Substitutions in a minibinder against ZraR

The starting design was an 88-residue minibinder set against the transcriptional regulatory protein ZraR from Candidatus Brocadiales. All structures and binding changes described here came from computation, not from the lab.

Target sequence: MNEKVLVIDDTEIIVSLFKRFLLRQGYDISTAYSYHGAMAKMGNIEFDLVLTDIDLGEDKSGIDILKEVKRTNPACPVILCTGNPDILTMSEARRIGAYDCMYKPVNLETLSHRINSALGNKTVSDIL

Starting binder: MKKEDIKLKLGGKEYTFDEAAEIVNKYFPDKDYKKGMKEYLKNNKKEFRKEFEKFLDKIDEKDEKDEQLMLTVIQLMKYLEKEGILNQ

In silico complex, binder last:
């Protein structure tokens, strides 16, 4: 019933804040702190949206997560977060298949609107 | 989650929310972290600066219990750590 969202960031406090906020918005939230943790969750759950930080503090990144999501579940929108705009522009993010890219510090109200839009596009299509 | 419950681990050290805010204020000593962050970023990456300044214009500096403020402080602390400022 509630849309399933996977939140990925290598910092536990940030994941907790996103989860707390998004649970109040009515989403079903799963969390991961690494590439491999995310792969494990996606192997067991089909998510409606993935929110991931680009820099995960390891050799794999949120870009690698995006590629895997688009390979295995191309209909699932991915929103990227980055603290470094030199790594990825919005135009480049869209070219590689991301729904959106947000710069840190993340505005939660903006994030809520971006997630709702990503999921709403799918829901509106189904109704019409 | 209340700000009192926040424990942030950076560089092998653990910080409370108040400790993290104090460090941010140290690097922006006029106690107006929004202004201080804008000045710091003025000389750093152009595109990041533009997006960050738009975000800072939306922060209510007086809402210390806002989840948004908590997220902002923590992400700024991570930024300072990544730039090597916390290890100086």
């Amino acid at each position: 019933m509630n849309e399933k969202v996977l939140v990925i960031d290598d910092t536990e406090i940030i994941v907790s804040l996103f989860k707390r906020f998004l649970l109040r918005q009515g989403y079903d939230i799963s969390t991961a702190y690494s590439y491999h943790g995310a792969m494990a969750k996606m192997g067991n759950i089909e998510f409606d949206l993935v929110l991931t930080d680009i820099d995960l503090g390891e050799d794999k990144s949120g870009i690698d997560i995006l590629k895997e999501v688009k390979r295995t579940n191309p209909a699932c929108p991915v929103i990227l977060c980055t603290g470094n705009p030199d790594i990825l522009t919005m135009s480049e993010a869209r070219r590689i298949g991301a729904y959106d890219c947000m710069y840190k510090p993340v505005n939660l109200e903006t994030l809520s609107h971006r997630i709702n839009s990503a999921l709403g596009n799918k829901t509106v299509s189904d109704i019409l | 989650m209340k700000k009192e419950d926040i424990k942030l681990k950076l560089g092998g050290k653990e910080y409370t929310f108040d400790e993290a805010a104090e460090i941010v204020n140290k690097y922006f000593p006029d106690k107006d972290y929004k202004k201080g962050m804008k000045e710091y970023l003025k000389n750093n990456k152009k595109e990041f600066r533009k997006e960050f300044e738009k975000f800072l214009d939306k922060i209510d500096e007086k809402d210390e219990k806002d989840e948004q403020l908590m997220l902002t402080v923590i992400q700024l602390m991570k930024y300072l750590e990544k730039e090597g400022i916390l290890n100086q």

The binder's fourth helix lay across a hydrophobic patch formed by target Ile13, Ile14, Leu17, Phe18, Val106 and Leu108, with charged contacts at either end. Its third helix ran past target Pro85 and the loop around Pro105. Each round made substitutions in the parent, the best design up to that point.

In comparison to the parent, the binder carrying Met1Gln/Leu71Gln showed a predicted loss of affinity. Met1 had touched target Arg20, while Leu71, on the fourth helix, had nestled among target Ile14, Leu17, Phe18, Val106 and Leu108. The variant could not be placed reliably, plausibly because a polar amide suits that oily pocket poorly.

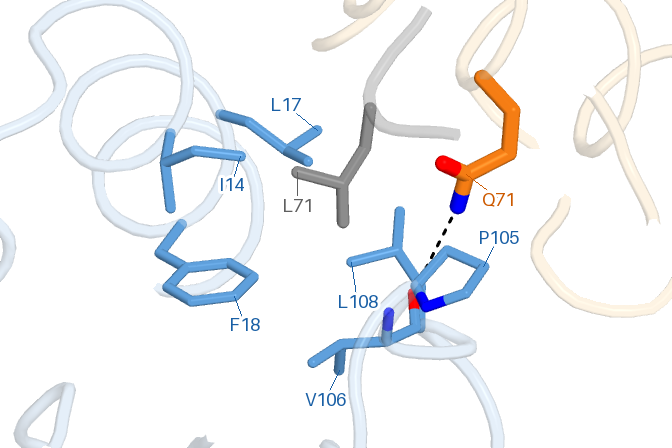
Leu71Gln among target Ile14, Leu17, Phe18 and Val106, with the old side chain gray, the new one orange and target residues blue. Dashes in these pictures mark polar contacts in a single prediction; only those that persist from model to model count as bonds in the text.

Next came Glu51Ala/Phe52Tyr/Leu71Gly, which was predicted to underperform the parent. On the third helix, Glu51 had rested against target Tyr103, and Phe52 against Lys104 and Pro105. No dependable binding mode emerged. Glycine would empty the Leu71 pocket and could loosen the helix.

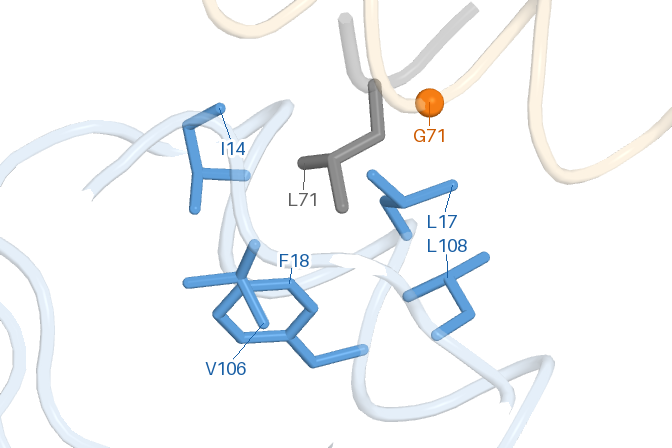
Leu71Gly near target Ile14, Leu17, Phe18, Val106 and Leu108.

Phe48Ile/Lys58Leu/Glu67Lys was flagged as lower in predicted affinity, and its placement was uncertain. Phe48 had covered target Gly83 and Pro85, and Lys58 had only grazed Asn107 and Thr110. Glu67, on the fourth helix, had formed salt bridges with target Arg20 and Arg24, which would probably repel a lysine.

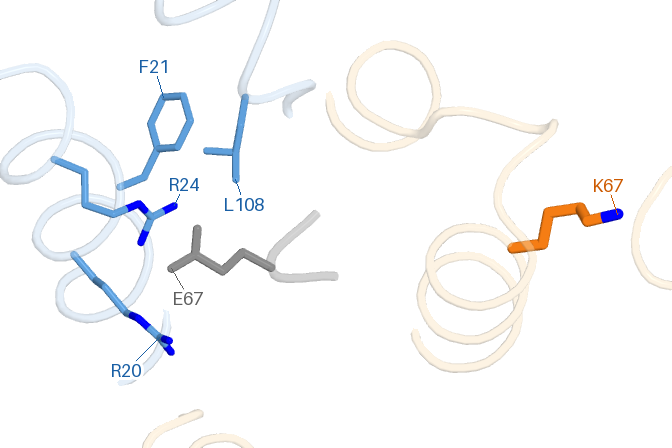
Glu67Lys laid onto the parent's pose, near target Arg20, Phe21 and Arg24.

Under Glu67Asn/Leu71Phe, interaction with the target was predicted to be disfavoured, again with no trustworthy arrangement. Asparagine gave up the charge that had paired with the target's arginines, and a rigid ring may have fitted the leucine's pocket badly.

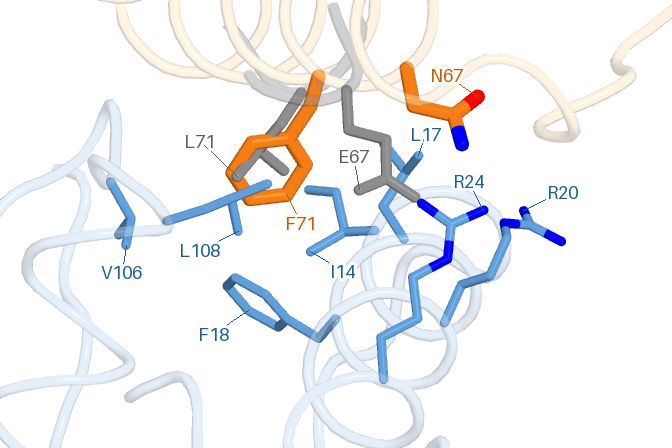
Leu71Phe and Glu67Asn near target Leu17, Phe18, Arg20 and Arg24.

When Met1Val/Gln68Trp was set against the parent, its computed binding was inferior, and its position on the target was unresolved. Gln68, on the fourth helix, had hydrogen-bonded to the backbone of target Val106 and Leu108. Tryptophan's bulky ring probably could not stand in for that amide, though losing Met1 may also have mattered.

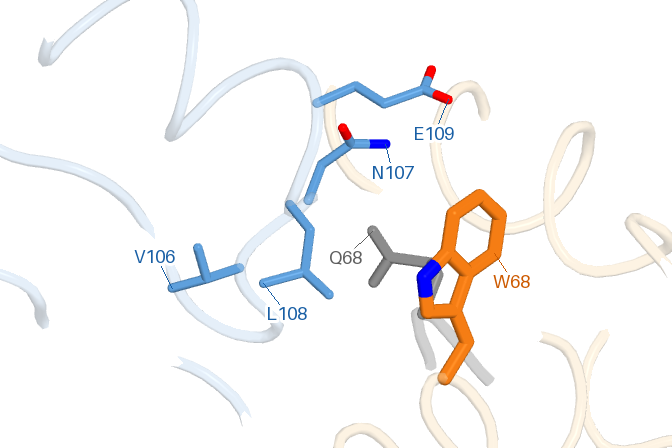
Gln68Trp beside target Val106, Asn107 and Leu108.

The binder carrying Glu67Leu/Met70Ile showed a predicted gain in affinity and became the parent. Leu67 gave up the salt bridges but still leaned on target Arg20, and Ile70 took over methionine's contact with Leu17. The binder also moved on the target. An arginine's stem is hydrocarbon, so nonpolar contact may have compensated for the lost charge pairing.

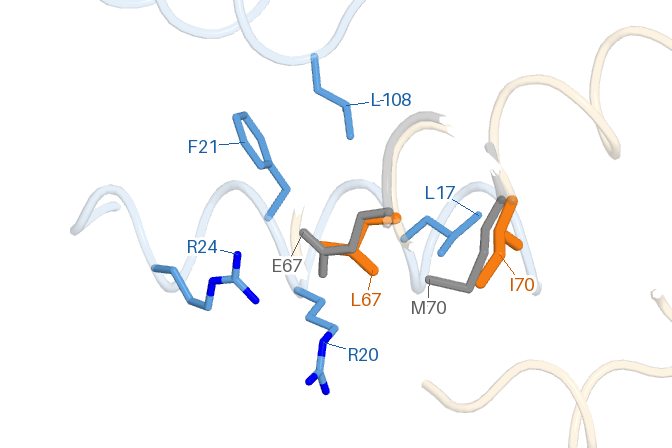
Glu67Leu and Met70Ile near target Leu17, Arg20, Phe21 and Arg24.

Ala21Met/Tyr33Asp/Lys62Val was predicted to outperform that parent by a wide margin and was carried forward. Positions 21, in the first helix, and 33, in a loop, made no lasting target contact before or after. Val62, in the loop preceding the fourth helix, gained a backbone hydrogen bond with target Arg20. The binder resettled, bringing Phe28 and Phe55 onto target Ile13 and Phe52 onto Glu12, while Lys78 parted from target Asp9 and Asp10. The new seating may explain the gain better than any one side chain.

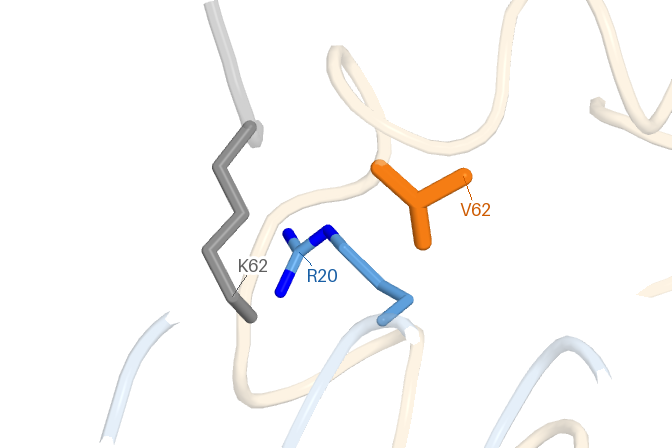
Lys62Val near target Arg20, with the old binder laid onto the new pose.

Ile59Leu/Ile74Phe registered as about level in predicted affinity, so the parent stayed. On the third helix, Leu59 kept isoleucine's contacts with target Leu17 and Arg20, left Ser16, and moved its backbone hydrogen bond from Arg20 to Arg24. On the fourth, Phe74 kept target Ile13 but lost Ile14. A new salt bridge from Asp60 to target Arg20 may have helped offset the losses.

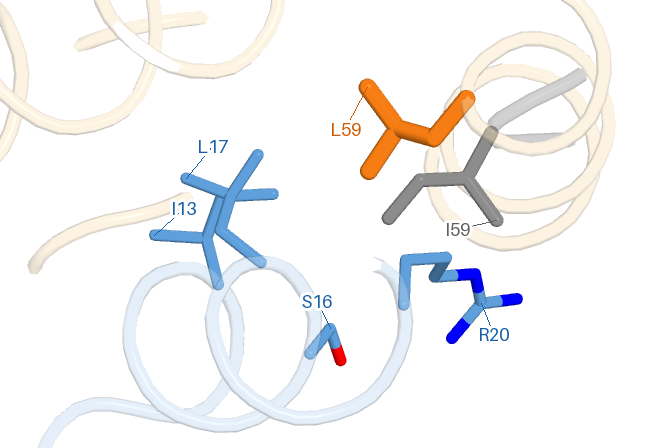
Ile59Leu near target Ile13, Ser16, Leu17 and Arg20.

Under Lys3Leu/Glu53Lys, predicted binding was disfavoured. Neither position, one near the N-terminus and one on the third helix, engaged the target before or after. Ile59 slipped off target Leu17 while Lys78 regained Asp10, but the contacts offered no clear explanation.

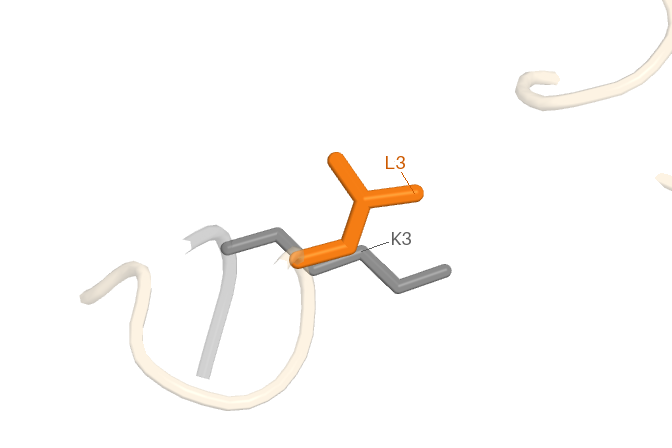
Lys3Leu, with no target residue close enough to draw.

Asp60Trp/Glu64Asp proved inferior to the parent in modelled binding. On the third helix, Trp60 spread over target Arg20, Leu23 and Arg24 but lost aspartate's backbone hydrogen bond with Arg24. Asp64, on the fourth, retained glutamate's salt bridges to both arginines. The added bulk apparently did not repay the loss of an acid beside this positive patch.

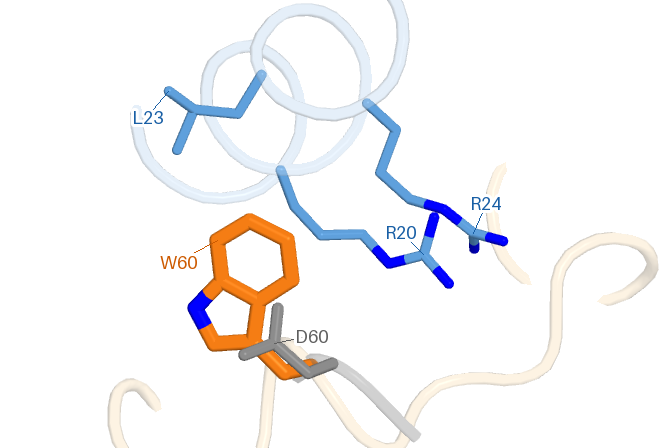
Asp60Trp near target Arg20, Leu23 and Arg24.

The binder carrying Leu41Thr/Gln75Thr showed a large predicted loss of affinity. Position 41, on the second helix, lost a faint contact with target Thr11. On the fourth helix, Thr75 still touched target Lys104 and Pro105, but glutamine's hydrogen bond to the Val106 backbone was gone. Threonine was probably too short to reach it.

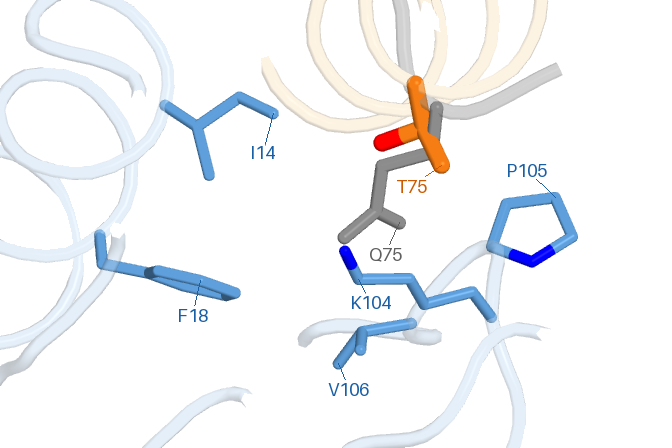
Gln75Thr near target Lys104, Pro105 and Val106.

Asp30Gly/Lys31Ile was predicted to outperform the parent and replaced it. Neither loop residue had engaged the target, and afterwards Ile31 merely brushed target Ile13. Elsewhere Phe48 met target Ile13, Phe52 met Ser16 and Leu71 recovered Val106, while Met37, Tyr40 and Phe55 left Ile13. The benefit was probably indirect, perhaps through a reshaped loop.

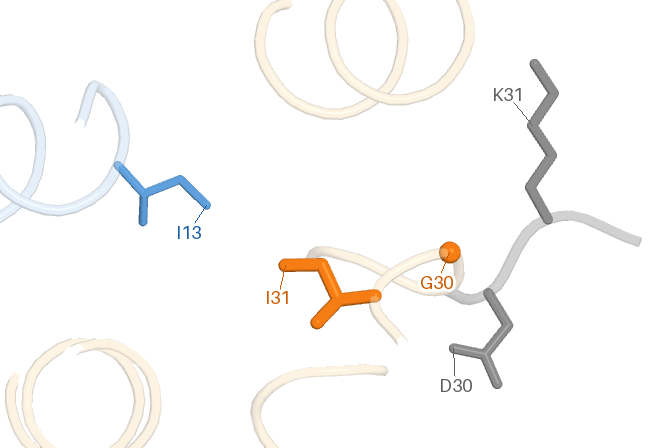
Lys31Ile and Asp30Gly near target Ile13, with the old binder laid onto the new pose.

Ile59Leu/Leu69Ile was marked down in predicted affinity. Leu59 preserved the contacts with target Ser16 and Arg20, and position 69, on the fourth helix, stayed out of the interface. However, the contacts just gained by Phe48, Phe52 and Leu71 disappeared, suggesting that even moving a side-chain branch could disturb the fit.

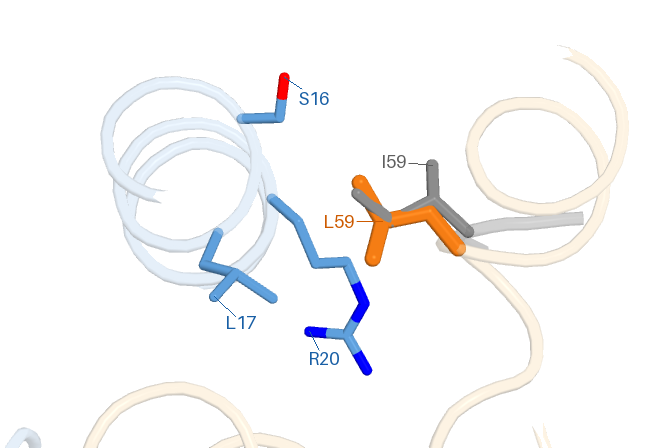
Ile59Leu beside target Ser16, Leu17 and Arg20.

Under Arg49Phe/Glu64Ile/Ile70Pro, interaction was predicted to be strongly disfavoured. Phe49, on the third helix, lost arginine's salt bridge to target Glu12. Ile64 and Pro70 still touched target Phe21 and Leu17, respectively, but the binder shifted, pulling Phe28 and Phe48 off Ile13. Proline cannot donate a backbone hydrogen bond and may have distorted the fourth helix.

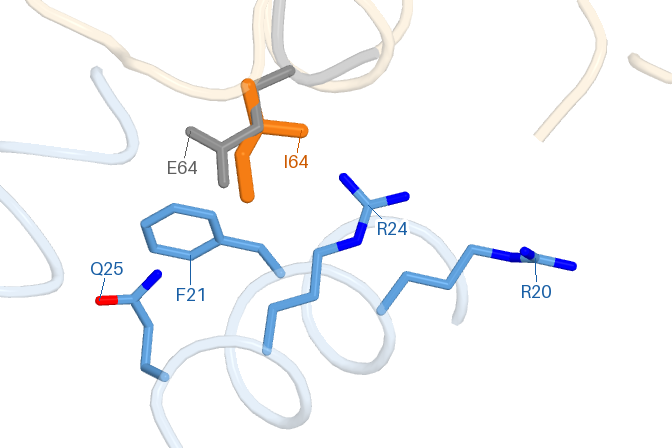
Glu64Ile near target Arg20, Phe21, Arg24 and Gln25.

Set against the parent, Ile59Leu/Leu69Ile/Ile74Phe was computed to bind less well. Leu59 held its contacts and Ile69 made none, while both Phe74 and Leu71 lost target Ile14. The first two substitutions had already fared worse together, so phenylalanine offered no rescue but could not take the blame alone.

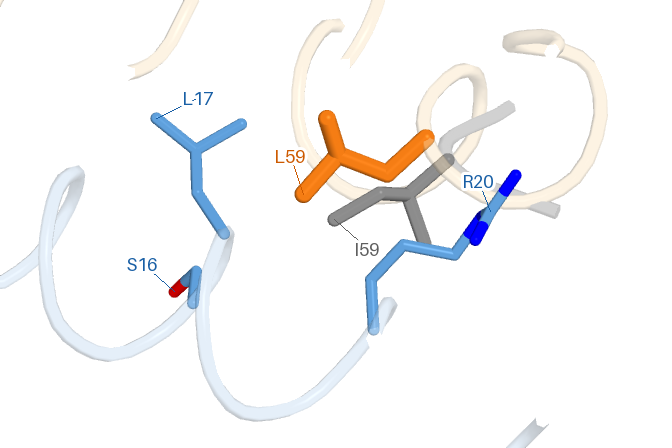
Ile59Leu near target Ser16, Leu17 and Arg20.

The binder carrying Gly11Asn/Glu53Lys/Ile74Phe showed lower predicted affinity. Positions 11, in a loop, and 53 remained clear of the target. Phe74 again touched target Ile13 without Ile14, and Leu71 lost Val106. The ring may have sat less comfortably than isoleucine on this patch.

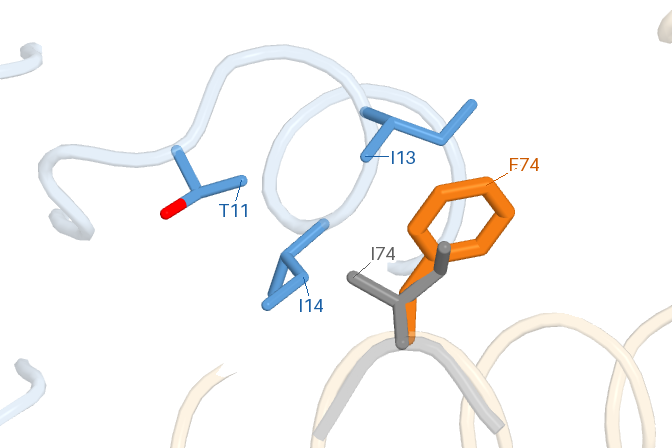
Ile74Phe near target Thr11, Ile13 and Ile14.

Lys9Asn/Ile59Leu/Ile74Phe was expected to underperform the parent. Position 9, on a strand, never engaged the target, and Leu59 and Phe74 both kept their predecessors' contacts. Yet Leu71 lost target Ile14 and Val106, and Phe48 lost Ile13, so any cost seemed to fall on other residues.

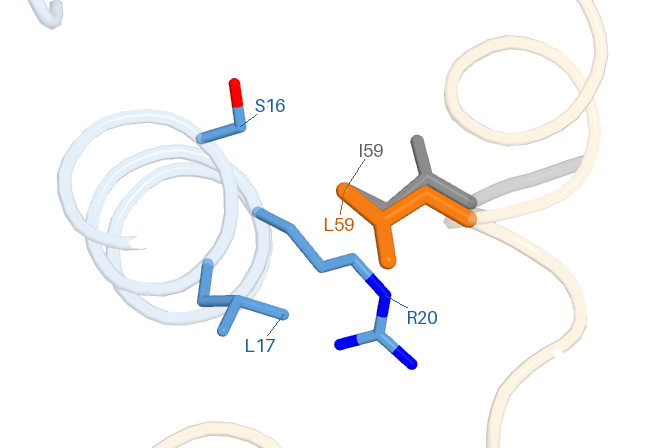
Ile59Leu with target Ser16, Leu17 and Arg20.

Leu56Phe/Gln68Leu/Leu71Trp was flagged as far lower in predicted affinity and yielded no credible complex. Leu56, on the third helix, had only skimmed target Ser16. Leucine at 68 could not make glutamine's hydrogen bonds, and tryptophan probably overfilled the pocket at 71.

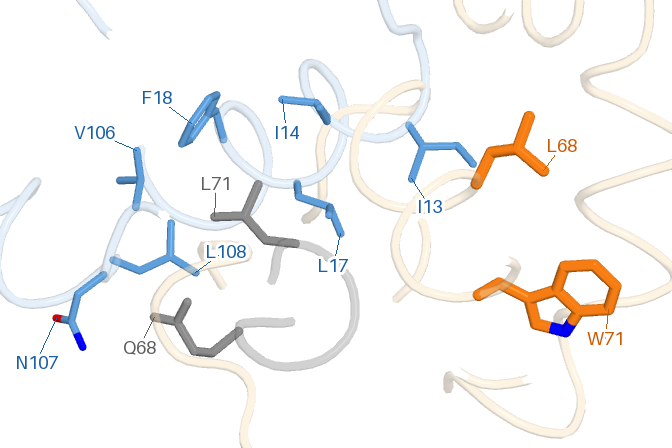
Leu71Trp and Gln68Leu laid onto the parent's pose, near target Leu17, Phe18, Val106 and Leu108.

Under Phe48Val/Leu71Ile, modelled binding was disfavoured. The smaller Val48 no longer reached target Ile13. Ile71 retained target Leu17, Phe18 and Leu108 but missed Ile14 and Val106, suggesting that the pocket selected for shape as well as hydrophobicity.

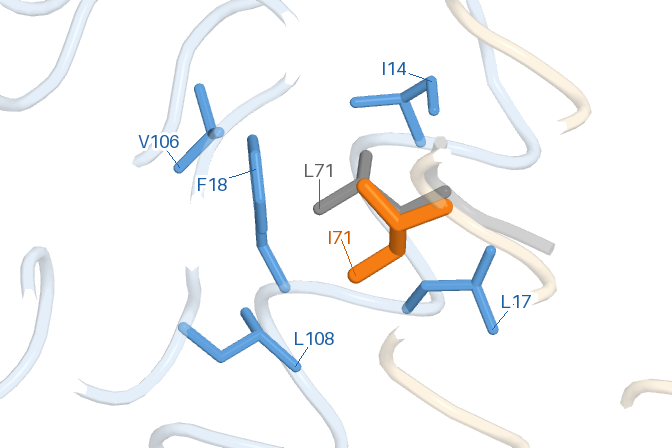
Leu71Ile among target Ile14, Leu17, Phe18, Val106 and Leu108.

The best design overall carried Ala21Met/Asp30Gly/Lys31Ile/Tyr33Asp/Lys62Val/Glu67Leu/Met70Ile. It was predicted to bind far better than the starting design, with a confidently modelled interface.

Final binder: MKKEDIKLKLGGKEYTFDEAMEIVNKYFPGIDDKKGMKEYLKNNKKEFRKEFEKFLDKIDEVDEKDLQLILTVIQLMKYLEKEGILNQ

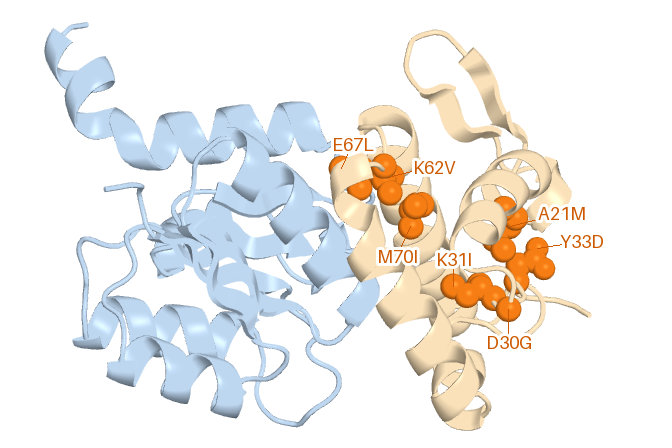
The final complex, with the target pale blue, the binder pale orange and side chains that differ from the start as orange spheres.

For this target, the predictions favoured a fourth helix with Leu71 in the central pocket, flanked by aliphatic Leu67, Ile70 and Ile74. They favoured glutamines at 68 and 75, whose amides reached the backbone of target Val106 and Leu108. Binder Phe28, Phe48 and Phe52 covered target Ile13, Phe55 met Leu17, and Ile59, Asp60 and Val62 made backbone hydrogen bonds with target Arg20 or Arg24. Positive side chains suited the acidic edge, with Arg49 at target Glu12, Lys78 at Asp9 and Asp10, and Lys82 at Asp55.

The predictions argued against replacing Leu71 or either glutamine, putting lysine at 67 or tryptophan at 60, shrinking Phe48, or placing proline in the fourth helix. Leucine at 59 and phenylalanine at 74 brought no benefit. Because substitutions always came in groups, these preferences remained inferences. The predicted gains also suggested attending to loops at the margin of the interface, where changes accompanied a different seating of the helices.